Binding a charged loop on an actinomycete sugar hydrolase

An exposed, charged loop is a demanding surface to bind. Water already satisfies its carboxylates and backbone carbonyls, so a binder must offer well-placed partners for the groups it buries. Here a nanobody faces such a site on a sugar hydrolase from Actinomycetes.

Target sequence: MLTSPARHVVAAALALASLGATSTPSAASHAQPRAVLAADGLPSAQDLLDAAQSCRRVSHGTFRASLPGHADVPVCRAGNAYVWRSSMSIDCDGRTAAQCSRSTDGDAFAPETAVDQSDGRPFNAATTPYVVLPRPDNPTWSYRDAGISPGDVAAVIYNGHVEYAVFADVGPRQQIGEASYATAAALGIDPDPSNGGTRGDVTYVLFPHTRPNPVESHYQAVQRGRAAAALLVSR

Starting nanobody: EVQLVESGGGLVQPGGSLTLSCAASGFTFSILRMAWYRQAPGKKRELVAYITRGGSTDYMKSVKGRFTISRDNAKNSVYLQMNSLRAEDTAVYYCAAKVPLEPDSYWGQGTLVTVSS

Backbone model:
Amino acid sequence: MLTSPARHVVAAALALASLGATSTPSAASHAQPRAVLAADGLPSAQDLLDAAQSCRRVSHGTFRASLPGHADVPVCRAGNAYVWRSSMSIDCDGRTAAQCSRSTDGDAFAPETAVDQSDGRPFNAATTPYVVLPRPDNPTWSYRDAGISPGDVAAVIYNGHVEYAVFADVGPRQQIGEASYATAAALGIDPDPSNGGTRGDVTYVLFPHTRPNPVESHYQAVQRGRAAAALLVSR
Amino acid sequence: EVQLVESGGGLVQPGGSLTLSCAASGFTFSILRMAWYRQAPGKKRELVAYITRGGSTDYMKSVKGRFTISRDNAKNSVYLQMNSLRAEDTAVYYCAAKVPLEPDSYWGQGTLVTVSS
């Protein structure tokens, strides 16, 4: 229901306007290789990648990527956001659904997520985009030390697409780059819990203090994530 | 620190019933999600049932209709009523508590349930 990639655009949001607006079209109206117009204030995938490129490493060493064959993964900081580039493996933990169950995910299925929905139940990986962080008791980078709270929103960028996903689950201490079935599906990544995911670069941009209310509301995650992304891009 | 003590395990005939109890201390019980897990010899530990702080419940398929999880916040306790017991219900049963927004669960030491003729 939201716009297609070709429309990068919409939201009336005000523009805020405009702000960022420092763009543009003035002098280079005909040269638009990857320029994304910020007329409506929505950050494109390329805007986020560019903003995250000037990023200072804050991890002590690196994590292993979530799928083999990808390079080891440092965590870095861009503005107030934390950034990493990893593979994506599929996390199907939480409530049983047709797409996420012991029958689809086998022994890897866990009927819980580390973060509960507002009603006290686990998240539904098949319907709610979420990301997974390493257990905080690791020597490399702890989300707790970084001031990240459960439910904070990440922008997840792959192949020109952006999806906003809440931090809802915790994974192995030495690994980063897991996301829910719904996150992968939204990004055009094979969401199969056994054989899916991608070894290609997926960029994760996690914003402190963006938890939706209620935490499972994807609409709110998108709104809060877009606002944080716009601030990051305009710096 | 949450501490959990299970009781009520024992030997029971097929078709029989048992009530397991778990007393919690060391935290505000009323905000915990409480659960029962079980582990049979040579098998993975599996979730049997949970009950949220608001009283909503969920059960594994093989026990639904036979087992009932309940909580009594005044007694800081969670219960598992097990009816129509079968040999495959034989396992060590563990009480677990999840503190909101914490990644780890707290575990009791377990209580053995044996269903045998």

All structures here are predicted, and every judgment of binding is computed from them rather than measured. Numbering runs sequentially along each chain, not by an antibody scheme, and residues belong to the nanobody unless marked as the target's.

At the start, R33 in CDR1, Y50 and T52 in CDR2, K98 in CDR3 and framework residues Y37 and L47 meet the target loop spanning P111 to P122. Each variant is made from, and compared with, the best design so far, called the baseline.

1. Under R33→H + T57→E, predicted binding is worse. R33 forms salt bridges with target E112 and D116, while T57 in CDR2 only grazes target R121. The variant cannot be placed reliably. A shorter, mostly neutral histidine would plausibly lose the bridges, but the effects of the two edits cannot be separated.

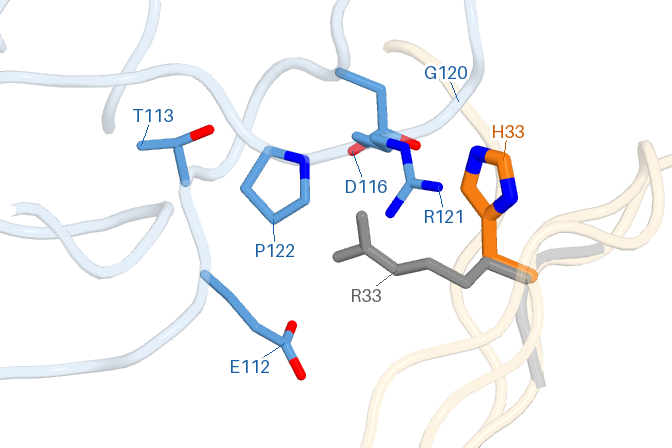
R33→H laid onto the baseline pose near target E112, D116 and G120, with the old side chain gray, the new one orange and target residues blue. Here and below, any dashes link polar atoms that lie close in one sampled model; some don't hold up in repeat predictions, and the text doesn't count them.

2. The verdict on P103→Q is essentially unchanged predicted binding. At this CDR3 position glutamine rests against target V170 as proline does, although K98 loses its packing with target A114. The proline ring seems dispensable here, and the starting design remains the baseline.

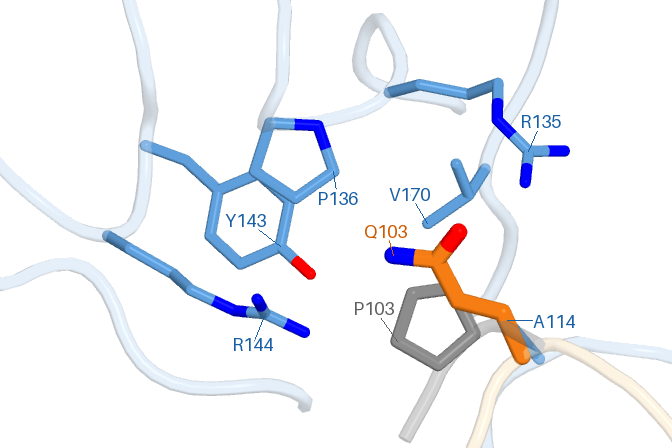
P103→Q among target A114, Y143, R144 and V170.

3. R33→K is worth a look, because it greatly improves predicted binding. Lysine keeps the salt bridge to target D116 and the hydrogen bond to the target G120 backbone, and packs against both residues, while giving up target E112 and P122. Elsewhere, Y37 and L47 gain packing with target E112 and L101 with target R211, although D104 loses its bridge to target R135. Lysine's smaller charged tip may let the whole interface settle more closely. This becomes the baseline.

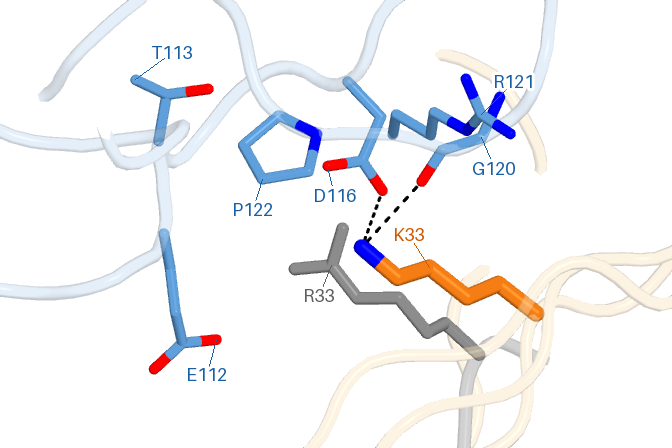
R33→K beside target E112, D116, G120 and P122.

4. Under K33→H + K98→N, predicted binding is far worse. Both lysines pair with target D116, and K98 also hydrogen-bonds to the backbone of target T113 and A114. No dependable pose emerges, plausibly because that carboxylate is left without its positive partners.

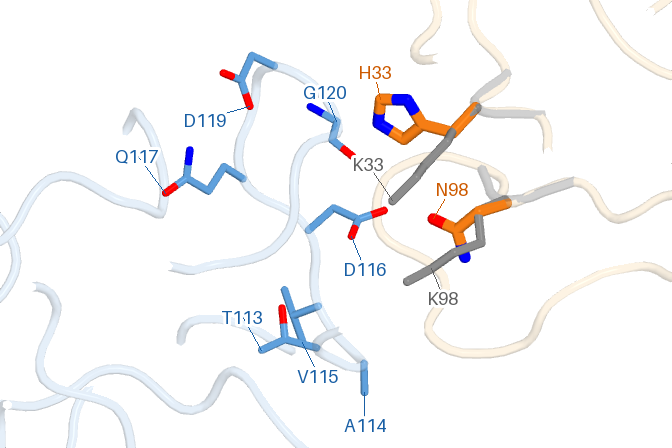
K33→H + K98→N laid onto the baseline pose near target T113, A114, D116 and G120.

5. The verdict on T52→A is sharply reduced predicted binding. T52 lies against target G120, where the lack of a side chain allows a close approach to the backbone. Alanine may be too small to fill this space, though the variant's placement is too uncertain to confirm it.

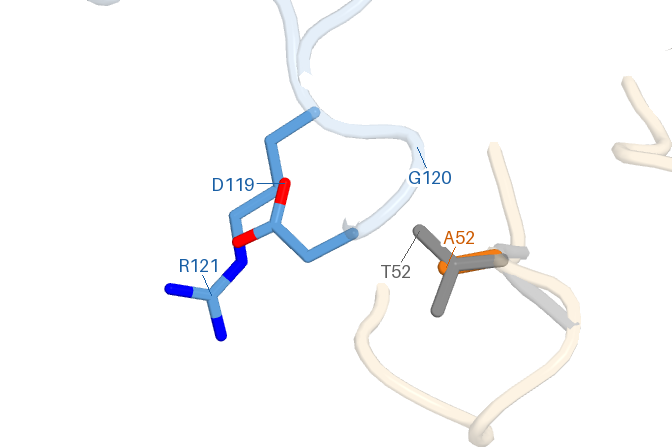
T52→A laid onto the baseline pose near target D119, G120 and R121.

6. L101→F is worth a look, because it hardly moves predicted binding. Leucine and phenylalanine at this CDR3 position both lean on target R211 and V215. The larger ring fits but finds no new partner, and the baseline keeps leucine.

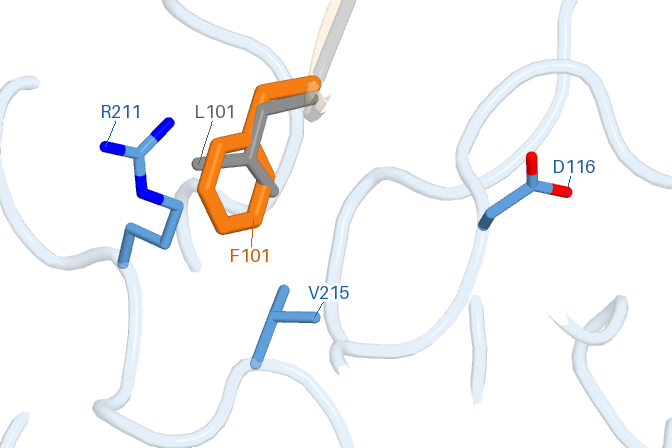
L101→F beside target R211 and V215.

7. Under L101→E, predicted binding is worse. Glutamate still lies against target R211 and adds a salt bridge to it, but loses target V215. An exposed ion pair may not repay the lost nonpolar contact and the cost of stripping water from a carboxylate. That reading also fits the tolerance of phenylalanine.

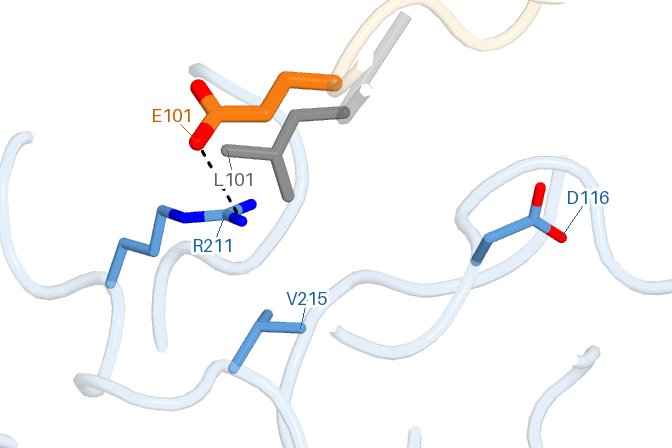
L101→E beside target D116, R211 and V215.

8. The verdict on K33→N + K98→L is greatly reduced predicted binding. The lysines that pair with target D116 are again removed, and the model finds no convincing arrangement. Neither replacement is charged, and leucine's side chain cannot donate hydrogen bonds to the target backbone, so either edit could contribute.

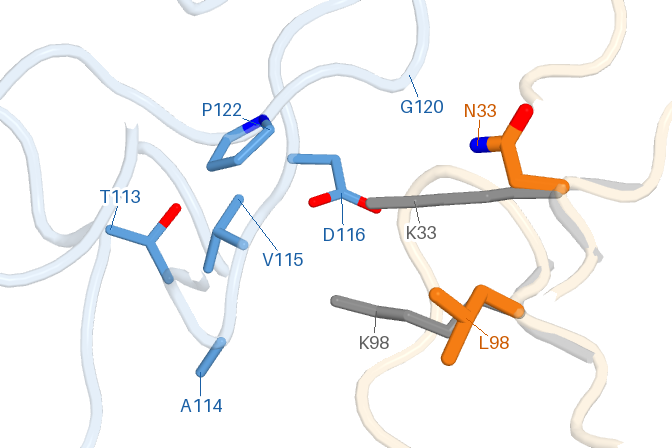
K33→N + K98→L laid onto the baseline pose near target T113, A114, D116 and G120.

9. L101→I + D104→Q is worth a look, because it severely impairs predicted binding. Isoleucine stays on target R211 but trades target V215 for P150. D104 in CDR3 forms a salt bridge with R144 on a target helix, which neutral glutamine only brushes. The lost charge is a likely cause, but the shifted packing may matter too.

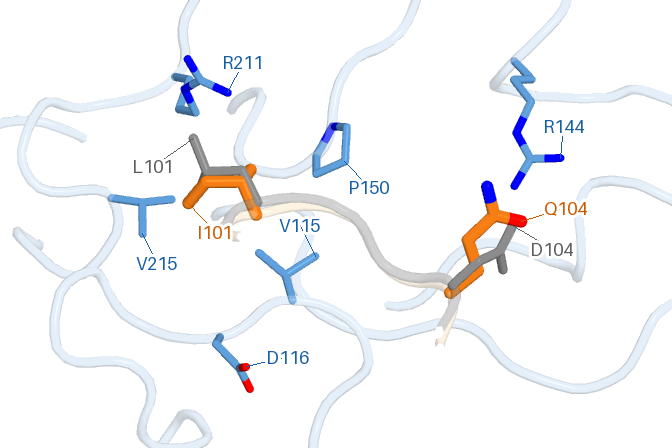
L101→I + D104→Q among target R144, P150, R211 and V215.

10. Under K33→R + P103→V, predicted binding is about the same. Arginine bridges target E112 and D116 but lacks lysine's hold on target G120, while valine keeps target A114 and loses target P150. R53 gains a hydrogen bond to the target S118 backbone. Given variant 3, restoring arginine might be expected to cost more. Valine may compensate, but the contacts do not show how. Neither edit is kept.

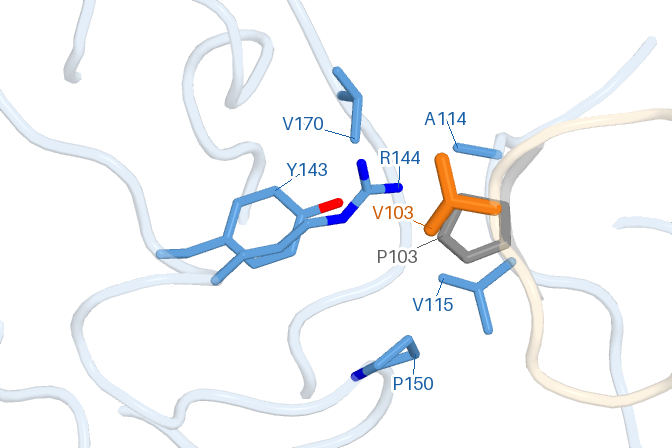
P103→V among target A114, P150 and V170.

11. The verdict on K98→N is greatly reduced predicted binding. Asparagine scarcely reaches target A114, losing the bridge to target D116 and the hydrogen bonds to the target backbone. New contacts elsewhere, including a bridge from K33 to target E112, do not make up for it. This single edit suggests that position 98 needs lysine's length and charge even with K33 present.

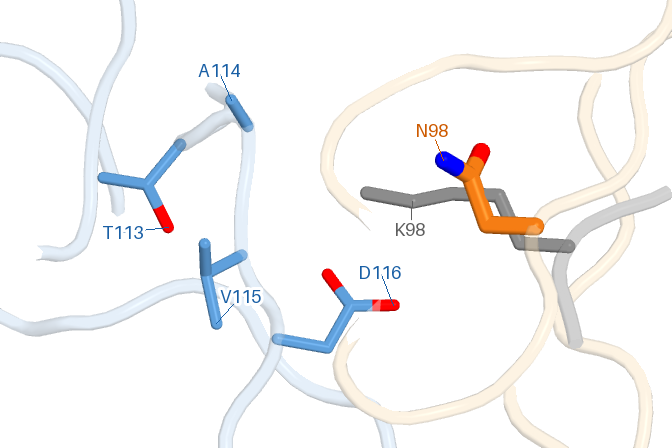
K98→N beside target T113, A114, V115 and D116.

12. K33→T is worth a look, because it severely impairs predicted binding. Threonine is short and neutral, so it probably cannot replace lysine against target D116 and G120, and no reliable pose is found. K98 alone appears insufficient to hold the loop.

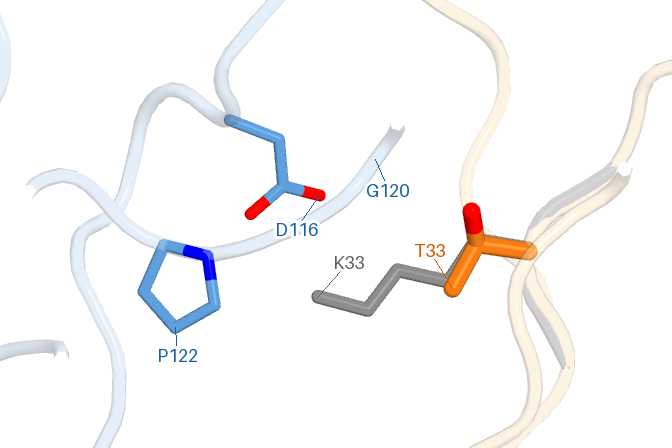
K33→T laid onto the baseline pose near target D116, G120 and P122.

13. Under Y50→I, predicted binding is far worse. Y50 rests on target P122, and aromatic faces generally pair well with proline rings. Branched isoleucine offers no flat face, suggesting that hydrophobicity alone is not enough, although its own contacts cannot be modelled with confidence.

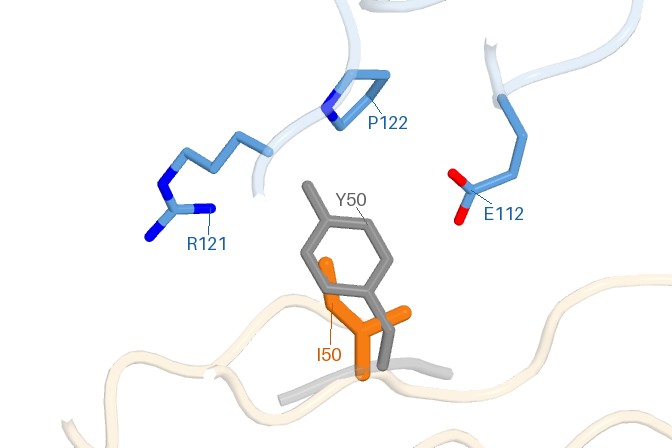
Y50→I near target E112, R121 and P122.

14. The verdict on S56→I is improved predicted binding. Serine at this CDR2 position hardly meets target R121, whereas isoleucine packs against both target D119 and R121. Charged residues have nonpolar methylene groups too, and the larger side chain probably covers these. The edit joins K33 in the baseline.

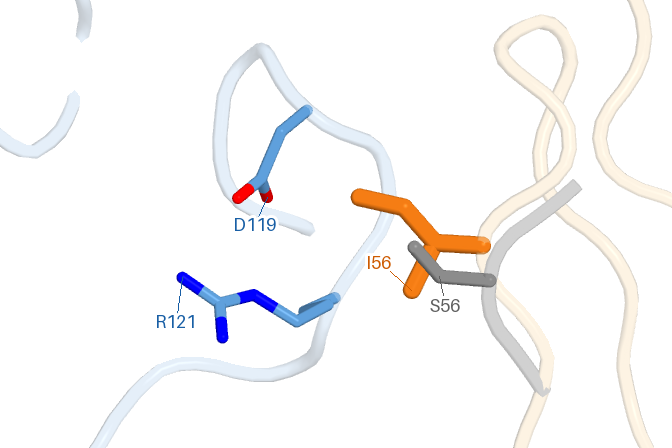
S56→I beside target D119 and R121.

15. R53→S + E102→D is worth a look, because it improves predicted binding. Position 53 in CDR2 has no persistent target contact before or after. In CDR3, E102 skims target A114, and aspartate skims target R144 as well. These marginal contacts do not explain the gain, and neither edit can be credited alone. Both enter the baseline.

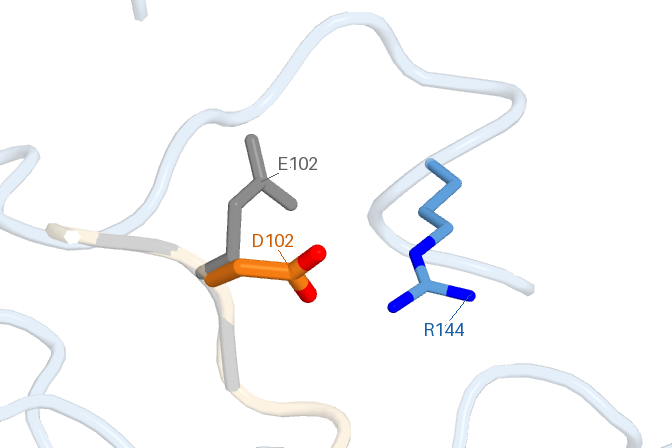
E102→D near target R144.

16. Under K98→N + P103→F, predicted binding is far worse. The edits remove the lysine that grips target T113, A114 and D116, and put a bulky ring where proline meets target A114 and P150. The resulting pose is uncertain. Variant 11 suggests that K98→N could account for the loss, so little can be concluded about phenylalanine.

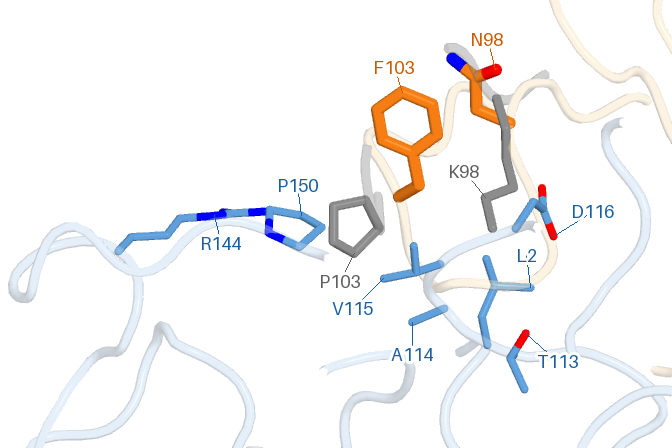
K98→N + P103→F laid onto the baseline pose near target T113, A114, D116 and P150.

17. The verdict on D104→P is greatly reduced predicted binding. The salt bridge to target R144 gives way to a glancing contact. Proline may also distort CDR3, but the loss of negative charge is what this variant shares with variant 9.

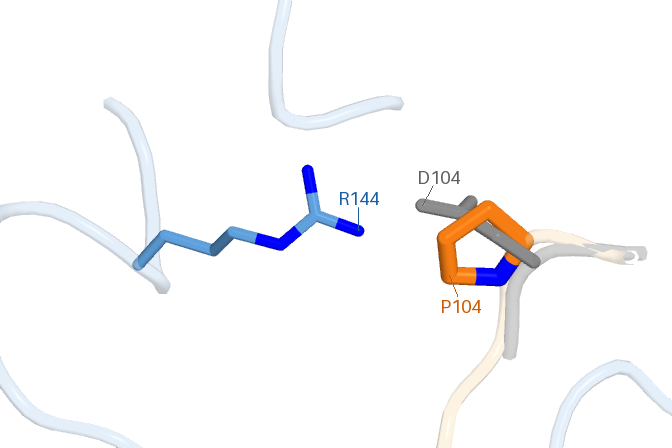
D104→P near target R144.

The best design overall is variant 15, which carries R33→K + R53→S + S56→I + E102→D. Its interface is modelled with confidence, and it is predicted to bind far better than the start.

Final sequence: EVQLVESGGGLVQPGGSLTLSCAASGFTFSILKMAWYRQAPGKKRELVAYITSGGITDYMKSVKGRFTISRDNAKNSVYLQMNSLRAEDTAVYYCAAKVPLDPDSYWGQGTLVTVSS

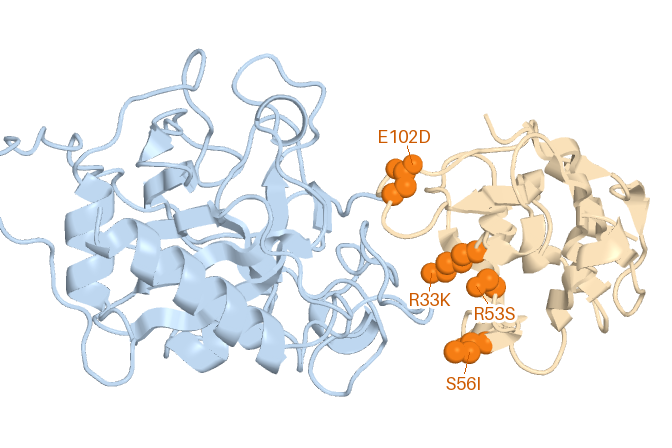
The whole final complex, with the target pale blue, the nanobody pale orange and side chains that differ from the start as orange spheres.

For this target, the predictions favor lysines at 33 and 98, which converge on target D116 and hydrogen-bond to the nearby backbone, together with aspartate at 104 opposite target R144. Arginine at 33 does much worse than lysine in a direct comparison, though it holds level when paired with V103.

Around these charges, the predictions favor close packing: an aromatic ring at 50 on target P122, threonine at 52 on target G120, isoleucine at 56 along target D119 and R121, and leucine or phenylalanine at 101 on target R211 and V215. Y37 and L47 cover target P111 and E112 but are never varied, position 103 tolerates some change, and S53 and D102 are supported only as a pair. The predictions argue against neutral residues at 33, 98 or 104, trimming the side chains at 50 or 52, and trading the nonpolar contact at 101 for a salt bridge.